# Refining a minibinder against a MarR family regulator

An arginine projects from a helix of the target, with a tyrosine about a turn away and aspartates nearby. Its charged tip can form salt bridges and hydrogen bonds, while its long stem offers a surface for packing. The target is a DNA-binding MarR family transcriptional regulator from *Frondihabitans australicus*, and the binder is a 94-residue miniprotein. Nothing here was tested at the bench: all structures and effects on binding are computed.

Target sequence: MAVMGPLRDDLGWALRAISIAFQERAGAAVVDIPSGPRGYLVLLAISGDETPSQLQLAQTLGLDKTRMTYLIDDLEAAGLVTRAPDPADRRARLTSLTPDGRRTLAKAKEAITAVEDDLLGGVAEPAREAFRSGLAGVALGVVDSGR

Starting binder: SEYAGLEGFLEDEEARQKAVAKIRELAAAEGDPAKRDIYLQVAAALERLDAEGVARILVEELGVDKESIRQNPYLFQADYLVEDIRILVEHKRQ

Structure prediction before any mutation:
Amino acid sequence: MAVMGPLRDDLGWALRAISIAFQERAGAAVVDIPSGPRGYLVLLAISGDETPSQLQLAQTLGLDKTRMTYLIDDLEAAGLVTRAPDPADRRARLTSLTPDGRRTLAKAKEAITAVEDDLLGGVAEPAREAFRSGLAGVALGVVDSGR
Amino acid sequence: SEYAGLEGFLEDEEARQKAVAKIRELAAAEGDPAKRDIYLQVAAALERLDAEGVARILVEELGVDKESIRQNPYLFQADYLVEDIRILVEHKRQ
């Protein structure tokens, strides 16, 4: 395969190539989750120690309130999440994983990790963690600044 | 244009045609004539490279907040556009 010369140094080209490959492979890996990759990201986000607000989720995923509400409705209808009153604020609802949601997320994490490992095959093992950390930093910067 | 991000997505011919094909599949499987028509309108607007038309359907027919479209949620992500259309149409109340 011929080297593309200056093209491979272009950040825009690299980001597009990675994004297309990841979307195709990750989509296939999580096809059984409502809304696929976005559904997976919601399950992942609510699995942590702190449950983000629905507004925080919407902002992070690039969705308005309406689309976020429908996504969570679909996840609940699939038995993957449940909503219950917040003990600290009776007017608020907390979204949490069901047992099926936890099992589905665990399976999806394994499949997504395999996709990520394959994509990172071009990066030598000692550099992979630095690459992951750098990319995450860039992504967080974009999301936090609205840029 | 106020929909520059969506316009940028539409310039990606391959992503646009994938989105059109998937939306036409959704239309073909949709039994409710009103919902099917919305899918077909979106597919037609995408075929015409009509970013304003797509945005108008999202806002006026599907209740999307106009500012969320301006924040460029569709750049590089054909599957997100299709999923957004699907979820909005499937949850649309008559």

Each variant is built on the best design so far and compared with it. Mutations are always in the binder.

## 1. Y74L and F76I

Both positions lie in a binder loop. Y74 hydrogen-bonds to target R67, and F76 grazes target R16, S19 and Q23.

The pair is expected to make little difference, so the starting design stays. L74 only brushes target R38 and L61, and I76 has no lasting contact. The tyrosine's hydrogen bond seems dispensable here.

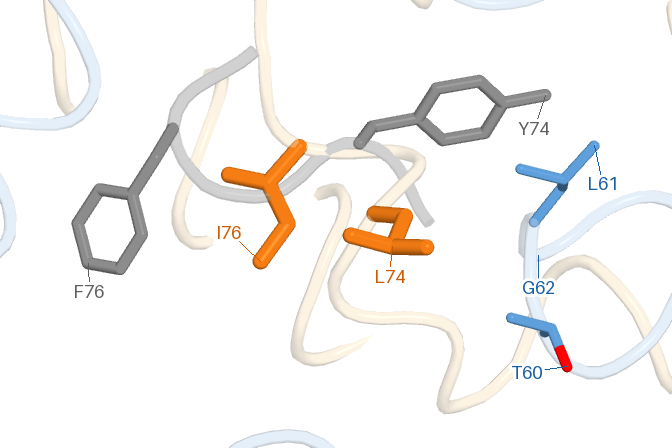
Y74L and F76I near target T60, L61 and G62, with the old binder laid onto the new pose; old side chains are gray, new ones orange and target residues blue. Each close-up shows one of several predicted models, with close polar atoms joined by dashes; the text follows the consensus of the predictions, so the two can differ.

## 2. N72T and L75N

Neither of these loop residues has a steady hold on the target.

Changing them is expected to help, and both mutations are carried forward. T72 hydrogen-bonds to target R67, while N75 lightly touches target R16. Binder S68 gains a hydrogen bond to the backbone of target D64 as binder D65 loses one. Threonine's hydroxyl suits an arginine partner and may explain the gain, though neither mutation is tried alone.

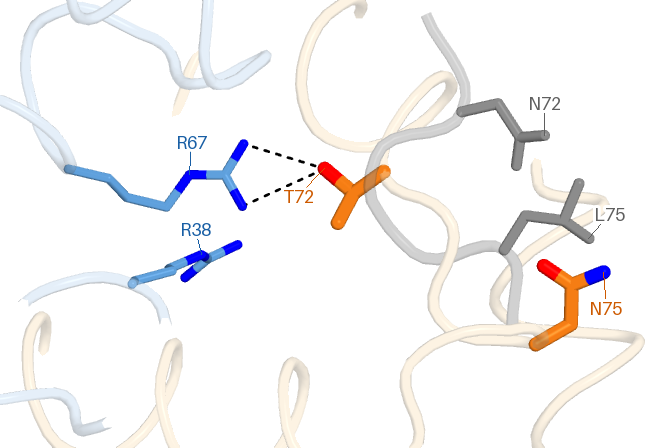
N72T and L75N, shown with target R38 and R67.

## 3. D12E, A78V, E83A and L88A

In the loops, D12 has no steady contact at this stage, and the backbone of A78 hydrogen-bonds to target Q23. On binder helix 6, E83 packs and hydrogen-bonds with target S35, and L88 lies against target R67 and Y70.

This variant is expected to hurt badly and is dropped. No reliable bound arrangement emerges. Alanine's methyl group probably cannot replace those helix contacts, but the mutations cannot be judged separately.

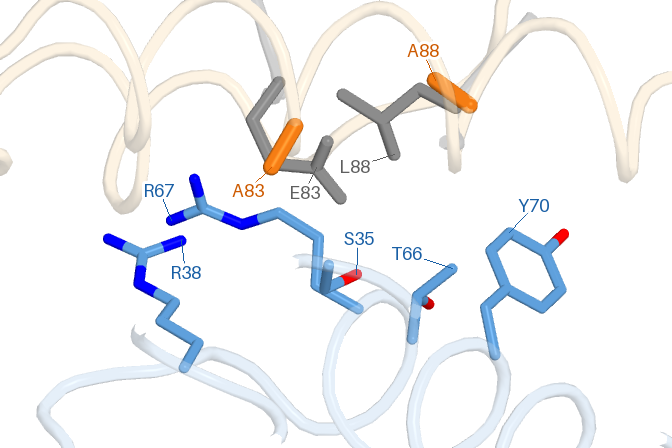
L88A and E83A with target S35, R38, R67 and Y70.

## 4. A34V, Q41R, I87L and E90R

A34 and Q41, on helix 3, make no steady target contact, and neither does E90 on helix 6. I87 rests on target Y70 and L71.

Together the mutations are expected to help, giving a new best design so far. R90 forms a salt bridge with target D74, and L87 packs against target R67 and Y70. V34 and R41 remain out of contact, and binder E83 loses its hydrogen bond to target S35. Replacing a negative charge with a positive one beside an aspartate is a plausible source of the gain.

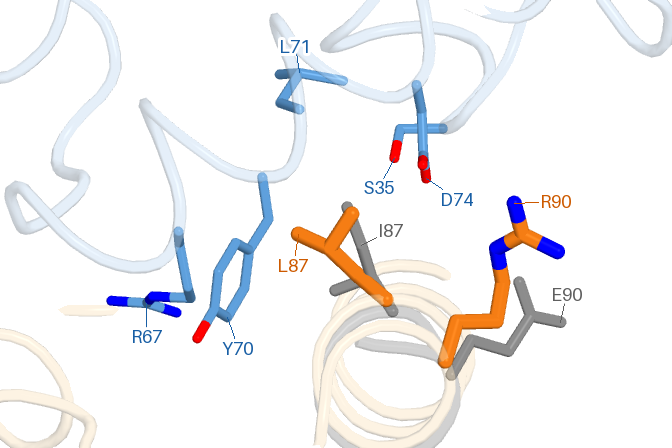
I87L and E90R with target R67, Y70, L71 and D74.

## 5. F76L, A78D and L88K

The backbone of F76 now hydrogen-bonds to target S19, A78 skims target Q23, and L88 covers target R67 and Y70.

These changes are expected to hurt severely and are discarded. The model cannot place the binder with confidence. Lysine at 88 would bring a positive charge beside the target's arginine, one possible cause among these changes.

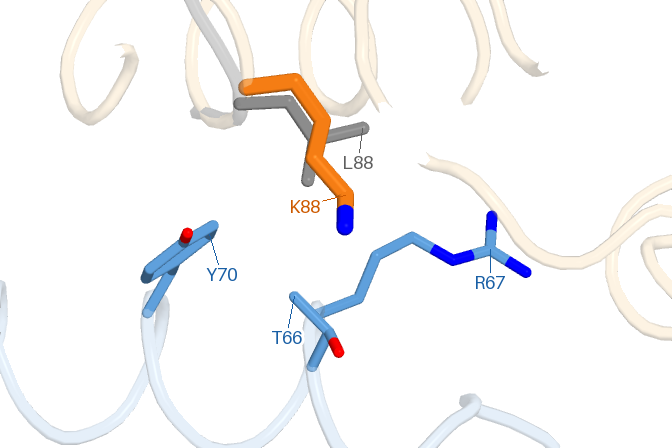
L88K beside target T66, R67 and Y70.

## 6. I69Q, F76T, Q77L and R90N

I69, on helix 5, grazes target R67. In the loop, F76 bonds through its backbone to target S19, and Q77 brushes target S19 and Q23. R90 pairs with target D74.

The set is expected to hurt greatly and is not kept. Q69 still grazes the arginine, L77 packs on target S19 and Q23, and binder K18 gains a salt bridge to target E24. However, T76 and N90 lose contact, binder S68 and T72 lose their hydrogen bonds to target R67, and S68 also releases the backbone of target D64. The polar losses appear to outweigh the gains.

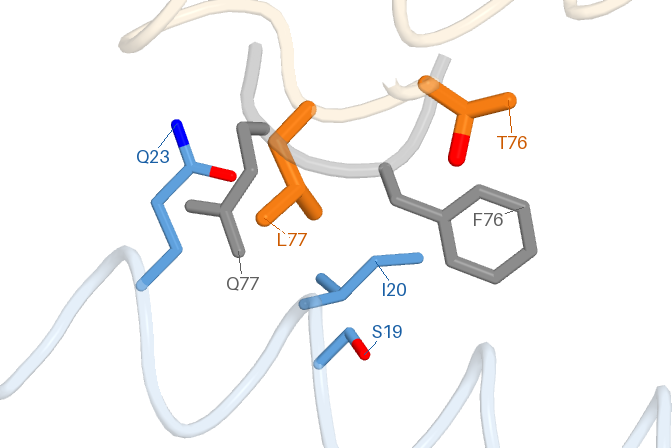
Q77L and F76T with target S19, I20 and Q23.

## 7. A78S, D84R, L88S and R90E

A78 lightly touches target Q23. On helix 6, D84 forms salt bridges with target R38 and R67, L88 packs against target R67 and Y70, and R90 pairs with target D74.

The variant is expected to hurt heavily and is set aside. Its placement on the target is uncertain. Both charge reversals would set like charges face to face, and serine offers little packing surface, so several causes are plausible.

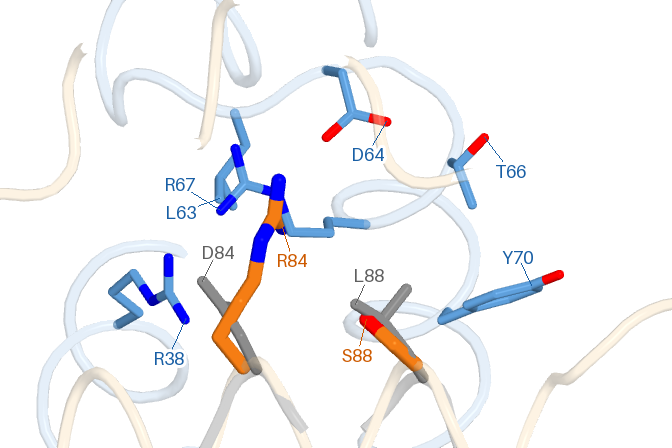
D84R and L88S near target R38, R67 and Y70, with the variant laid onto the earlier design's pose.

## 8. Y80Q, L87D, L88Y and H91P

All lie on helix 6. Y80 leans on target R38, and both leucines on target R67 and Y70. H91 packs against target Y70 and D74 and hydrogen-bonds to the latter.

This combination is expected to hurt a great deal, and it is rejected. No dependable complex is predicted. Aspartate would put a charge into a hydrophobic contact, and proline tends to break helices; either could contribute.

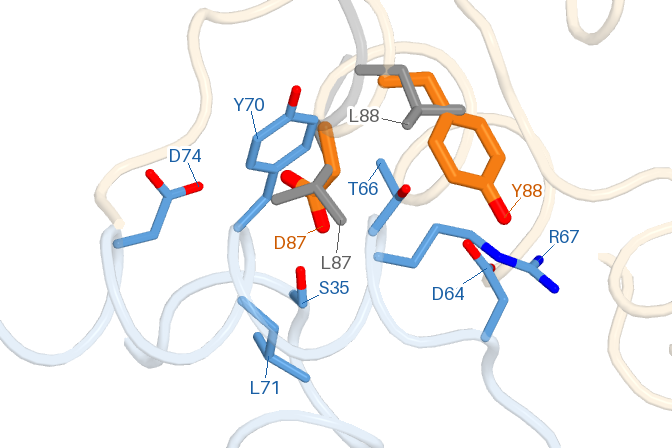
L88Y and L87D near target R67, Y70 and L71, with the variant laid onto the earlier design's pose.

## 9. I69V and A78V

I69 and A78 sit at the fringe of the interface, just touching target R67 and Q23, respectively.

The valines are expected neither to help nor to hurt, and are not adopted. V69 keeps its light touch, and the backbone of V78 hydrogen-bonds to target Q23. This tolerance suggests A78V was not the main problem in variant 3.

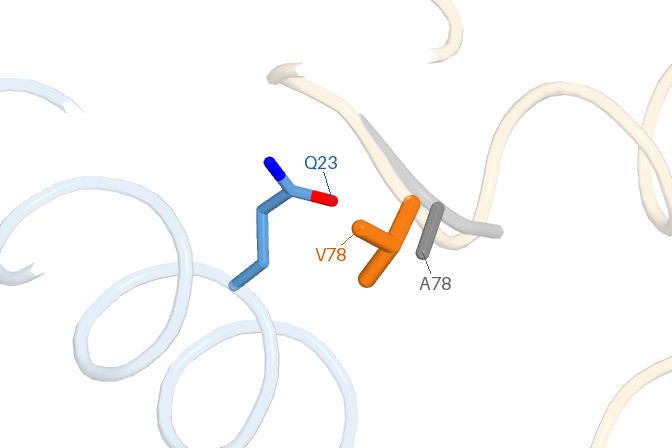
A78V beside target Q23.

## 10. T72D, Y74I, D84E and L87F

Loop residues T72 and Y74 hydrogen-bond to target R67. D84 bridges target R38 and R67, and L87 packs against target R67 and Y70.

The mutations are expected to hurt sharply, so none is retained. The binder finds no convincing position. Every changed residue touched the same arginine, and the longer glutamate and bulkier phenylalanine may fit poorly around it.

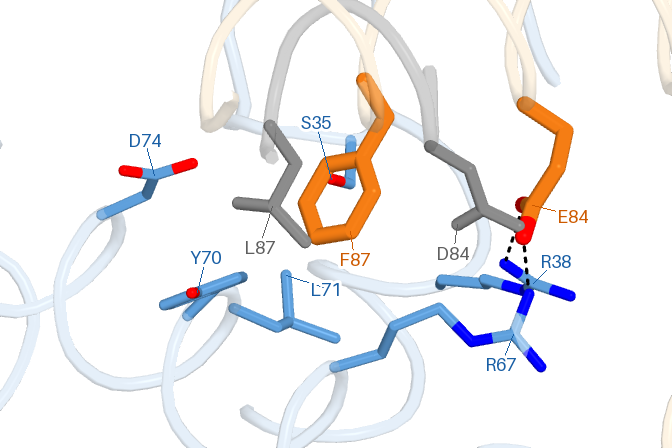
L87F and D84E with target R38, R67, Y70 and L71.

## 11. S68K, Y80E, L87E and H91R

S68, on helix 5, hydrogen-bonds to target R67 and the backbone of target D64. Y80 rests on target R38, L87 on target R67 and Y70, and H91 on target Y70 and D74.

These substitutions are expected to hurt badly and are abandoned. Again the bound structure is unreliable. Long, charged side chains may be ill suited to places held by a small hydroxyl or a leucine.

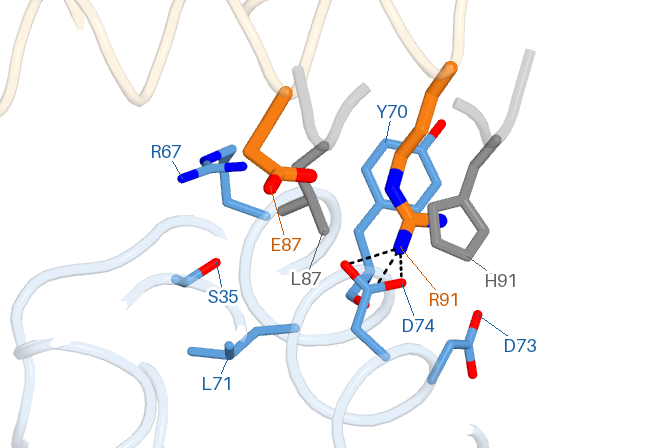
H91R and L87E with target R67, Y70, D73 and D74.

## 12. D79H, L88A and R90K

Along helix 6, D79 brushes target Q23, L88 lies against target R67 and Y70, and R90 pairs with target D74.

This variant is expected to hurt severely and is not kept. H79 hydrogen-bonds to target Q23 and packs on it and P37, and K90 preserves the salt bridge. A88, however, only grazes target Y70, and binder H91 stops packing on target D74. Losing the leucine's packing is the likeliest cause, consistent with variant 3.

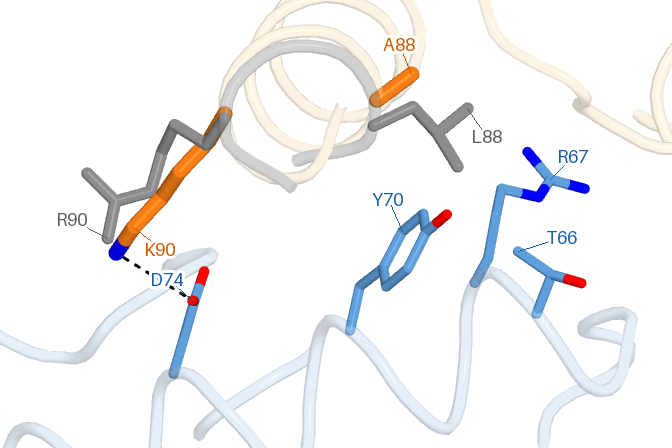
L88A and R90K with target R67, Y70 and D74.

## 13. A4P and Y80A

A4, on helix 1, has no steady target contact, while the ring of Y80 packs against target R38.

The expected effect is negligible, and the best design so far stands. P4 stays out of contact, and A80 only skims the arginine. The ring apparently contributes little, a reminder that a visible contact need not matter.

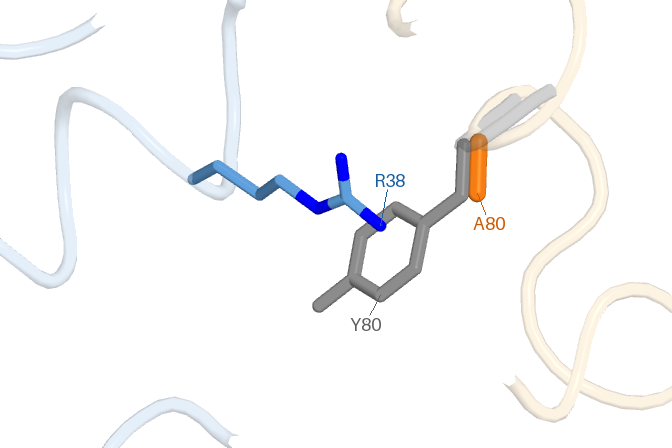
Y80A beside target R38.

## 14. V64I, F76H and D84E

Binder V64, in a loop, packs against target R67. The F76 backbone bonds to target S19, and D84 pairs with target R38 and R67.

The changes are expected to hurt greatly and are dropped. I64 keeps its packing, and H76 packs and hydrogen-bonds with target R16 instead of S19. E84 retains the salt bridge to target R67 but loses R38, and binder S68 lets go of the target D64 backbone. Glutamate's extra carbon may keep it from engaging both arginines, although the other changes could share the blame.

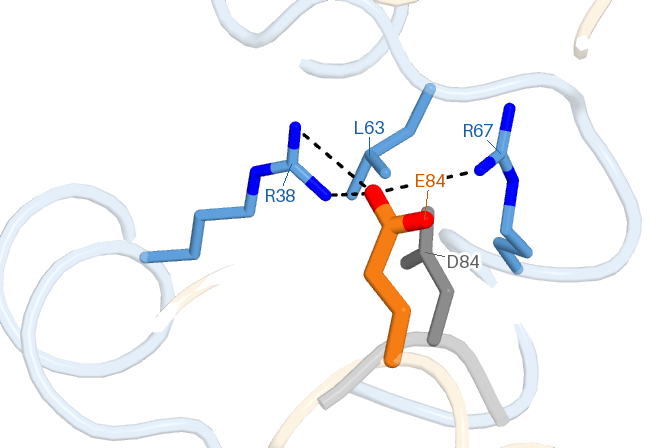
D84E with target R38, L63 and R67.

## 15. I69L and Y80L

I69 grazes target R67, and Y80 lies against target R38.

Binding is expected to stay about the same, so the leucines are not carried forward. Each keeps its predecessor's contact. Binder F76 gains packing on target L15 and S19, and binder D65 bonds to target D64 through a backbone hydrogen bond, while D84 stops packing on target R67. Position 80 again seems not to need a ring.

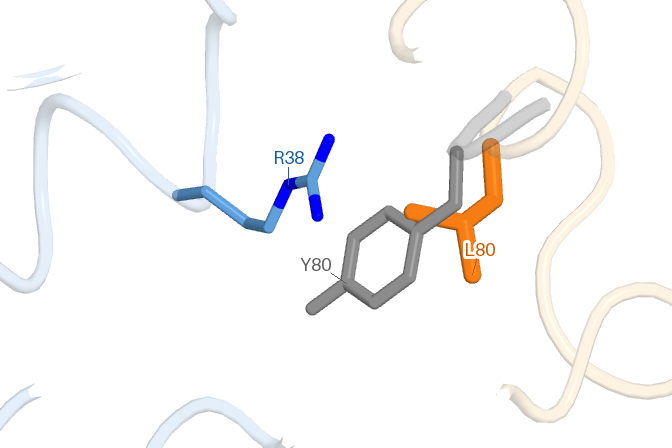
Y80L beside target R38.

## 16. G63R and L88H

G63, in a loop, just reaches target T66, and L88 packs against target R67 and Y70.

The pair is expected to hurt, and it is discarded. H88 keeps both packing partners, but R63 makes no steady contact. Binder V64 leaves target R67, and S68 trades its packing and backbone bond at target D64 for a side-chain bond. Replacing flexible glycine may disturb the loop, or histidine may be a poorer, more polar substitute for leucine.

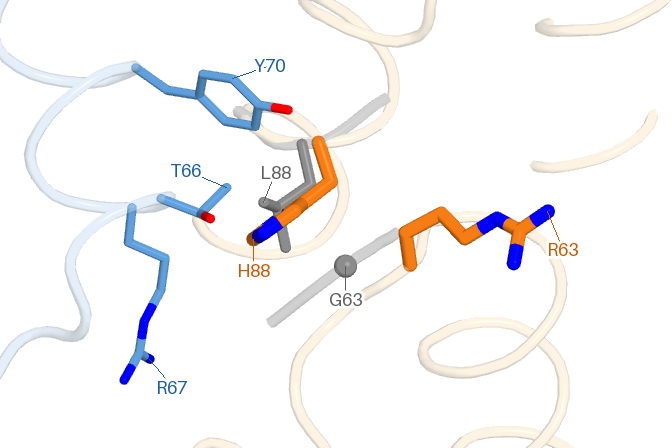
L88H and G63R with target T66, R67 and Y70.

## 17. S68R, Y74L, Y80H and E83L

S68 hydrogen-bonds to target D64 and R67, and Y74 to target R67. Y80 rests on target R38, and E83 on target S35.

This set is expected to hurt heavily and is rejected. The model gives no trustworthy complex. Since earlier variants tolerated changes at 74 and 80, suspicion falls on E83L and especially S68R, which would crowd a large positive side chain against the target's arginine.

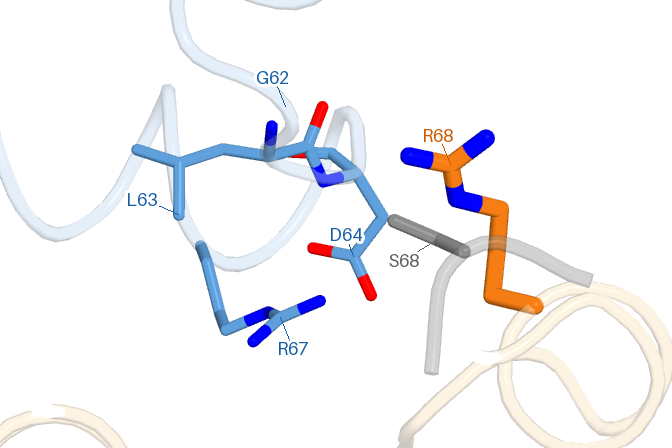
S68R with target G62, L63, D64 and R67.

## 18. I69L, Q77N and Y80A

I69 lightly touches target R67, Q77 skims target S19 and Q23, and Y80 packs against target R38.

These mutations are expected to help, and all are kept. N77 hydrogen-bonds to target Q23 and packs against it, while L69 and A80 only graze their arginines. The F76 and D65 contacts of variant 15 return, and binder E83 and D84 lose packing on target S35 and R67, respectively. I69L and Y80A each appeared in a neutral variant, so the shorter amide at 77 is the likeliest contributor, though it is never isolated.

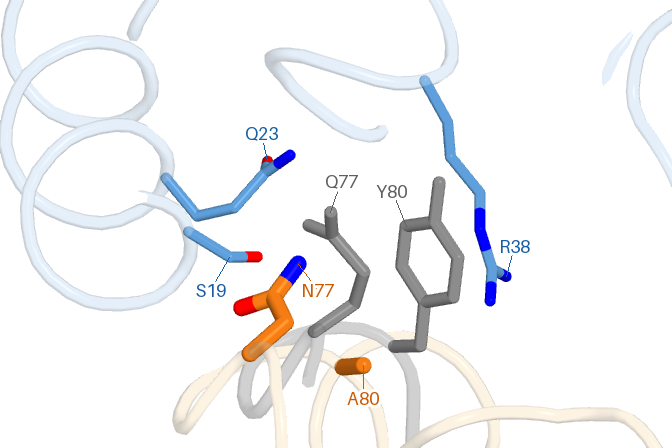
Q77N and Y80A with target S19, Q23 and R38.

## The resulting design

Variant 18 is the best overall, with a confidently modelled interface and far better predicted binding than the start. It carries A34V, Q41R, I69L, N72T, L75N, Q77N, Y80A, I87L and E90R.

Final binder: SEYAGLEGFLEDEEARQKAVAKIRELAAAEGDPVKRDIYLRVAAALERLDAEGVARILVEELGVDKESLRQTPYNFNADALVEDIRLLVRHKRQ

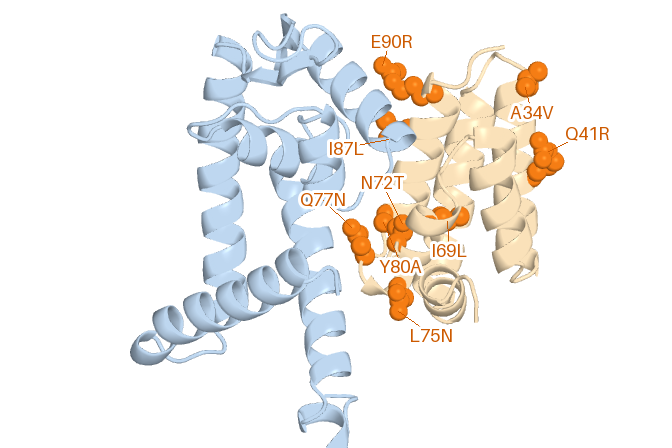
The final complex, with the target pale blue, the binder pale orange and side chains that differ from the start as orange spheres.

## What this target wants

The predictions favor a binder that surrounds target R67. A short acid, binder D84, bridges it and target R38. Small hydroxyl side chains, S68 and T72, supply hydrogen bonds, and V64, L87 and L88 pack against it, with the leucines also covering target Y70.

Beside this core, the models favor a positive residue at binder 90 and histidine at 91, both facing target D74. In the binder loop, F76 lies against target L15, R16 and S19, and asparagine at 77 meets target Q23. Binder positions 69 and 80 appear forgiving.

The predictions argue against lengthening or reversing the charge of D84, placing long cations at 68, and putting charged or small residues in place of the leucines at 87 and 88. These changes always came with others, so the case against each is an inference.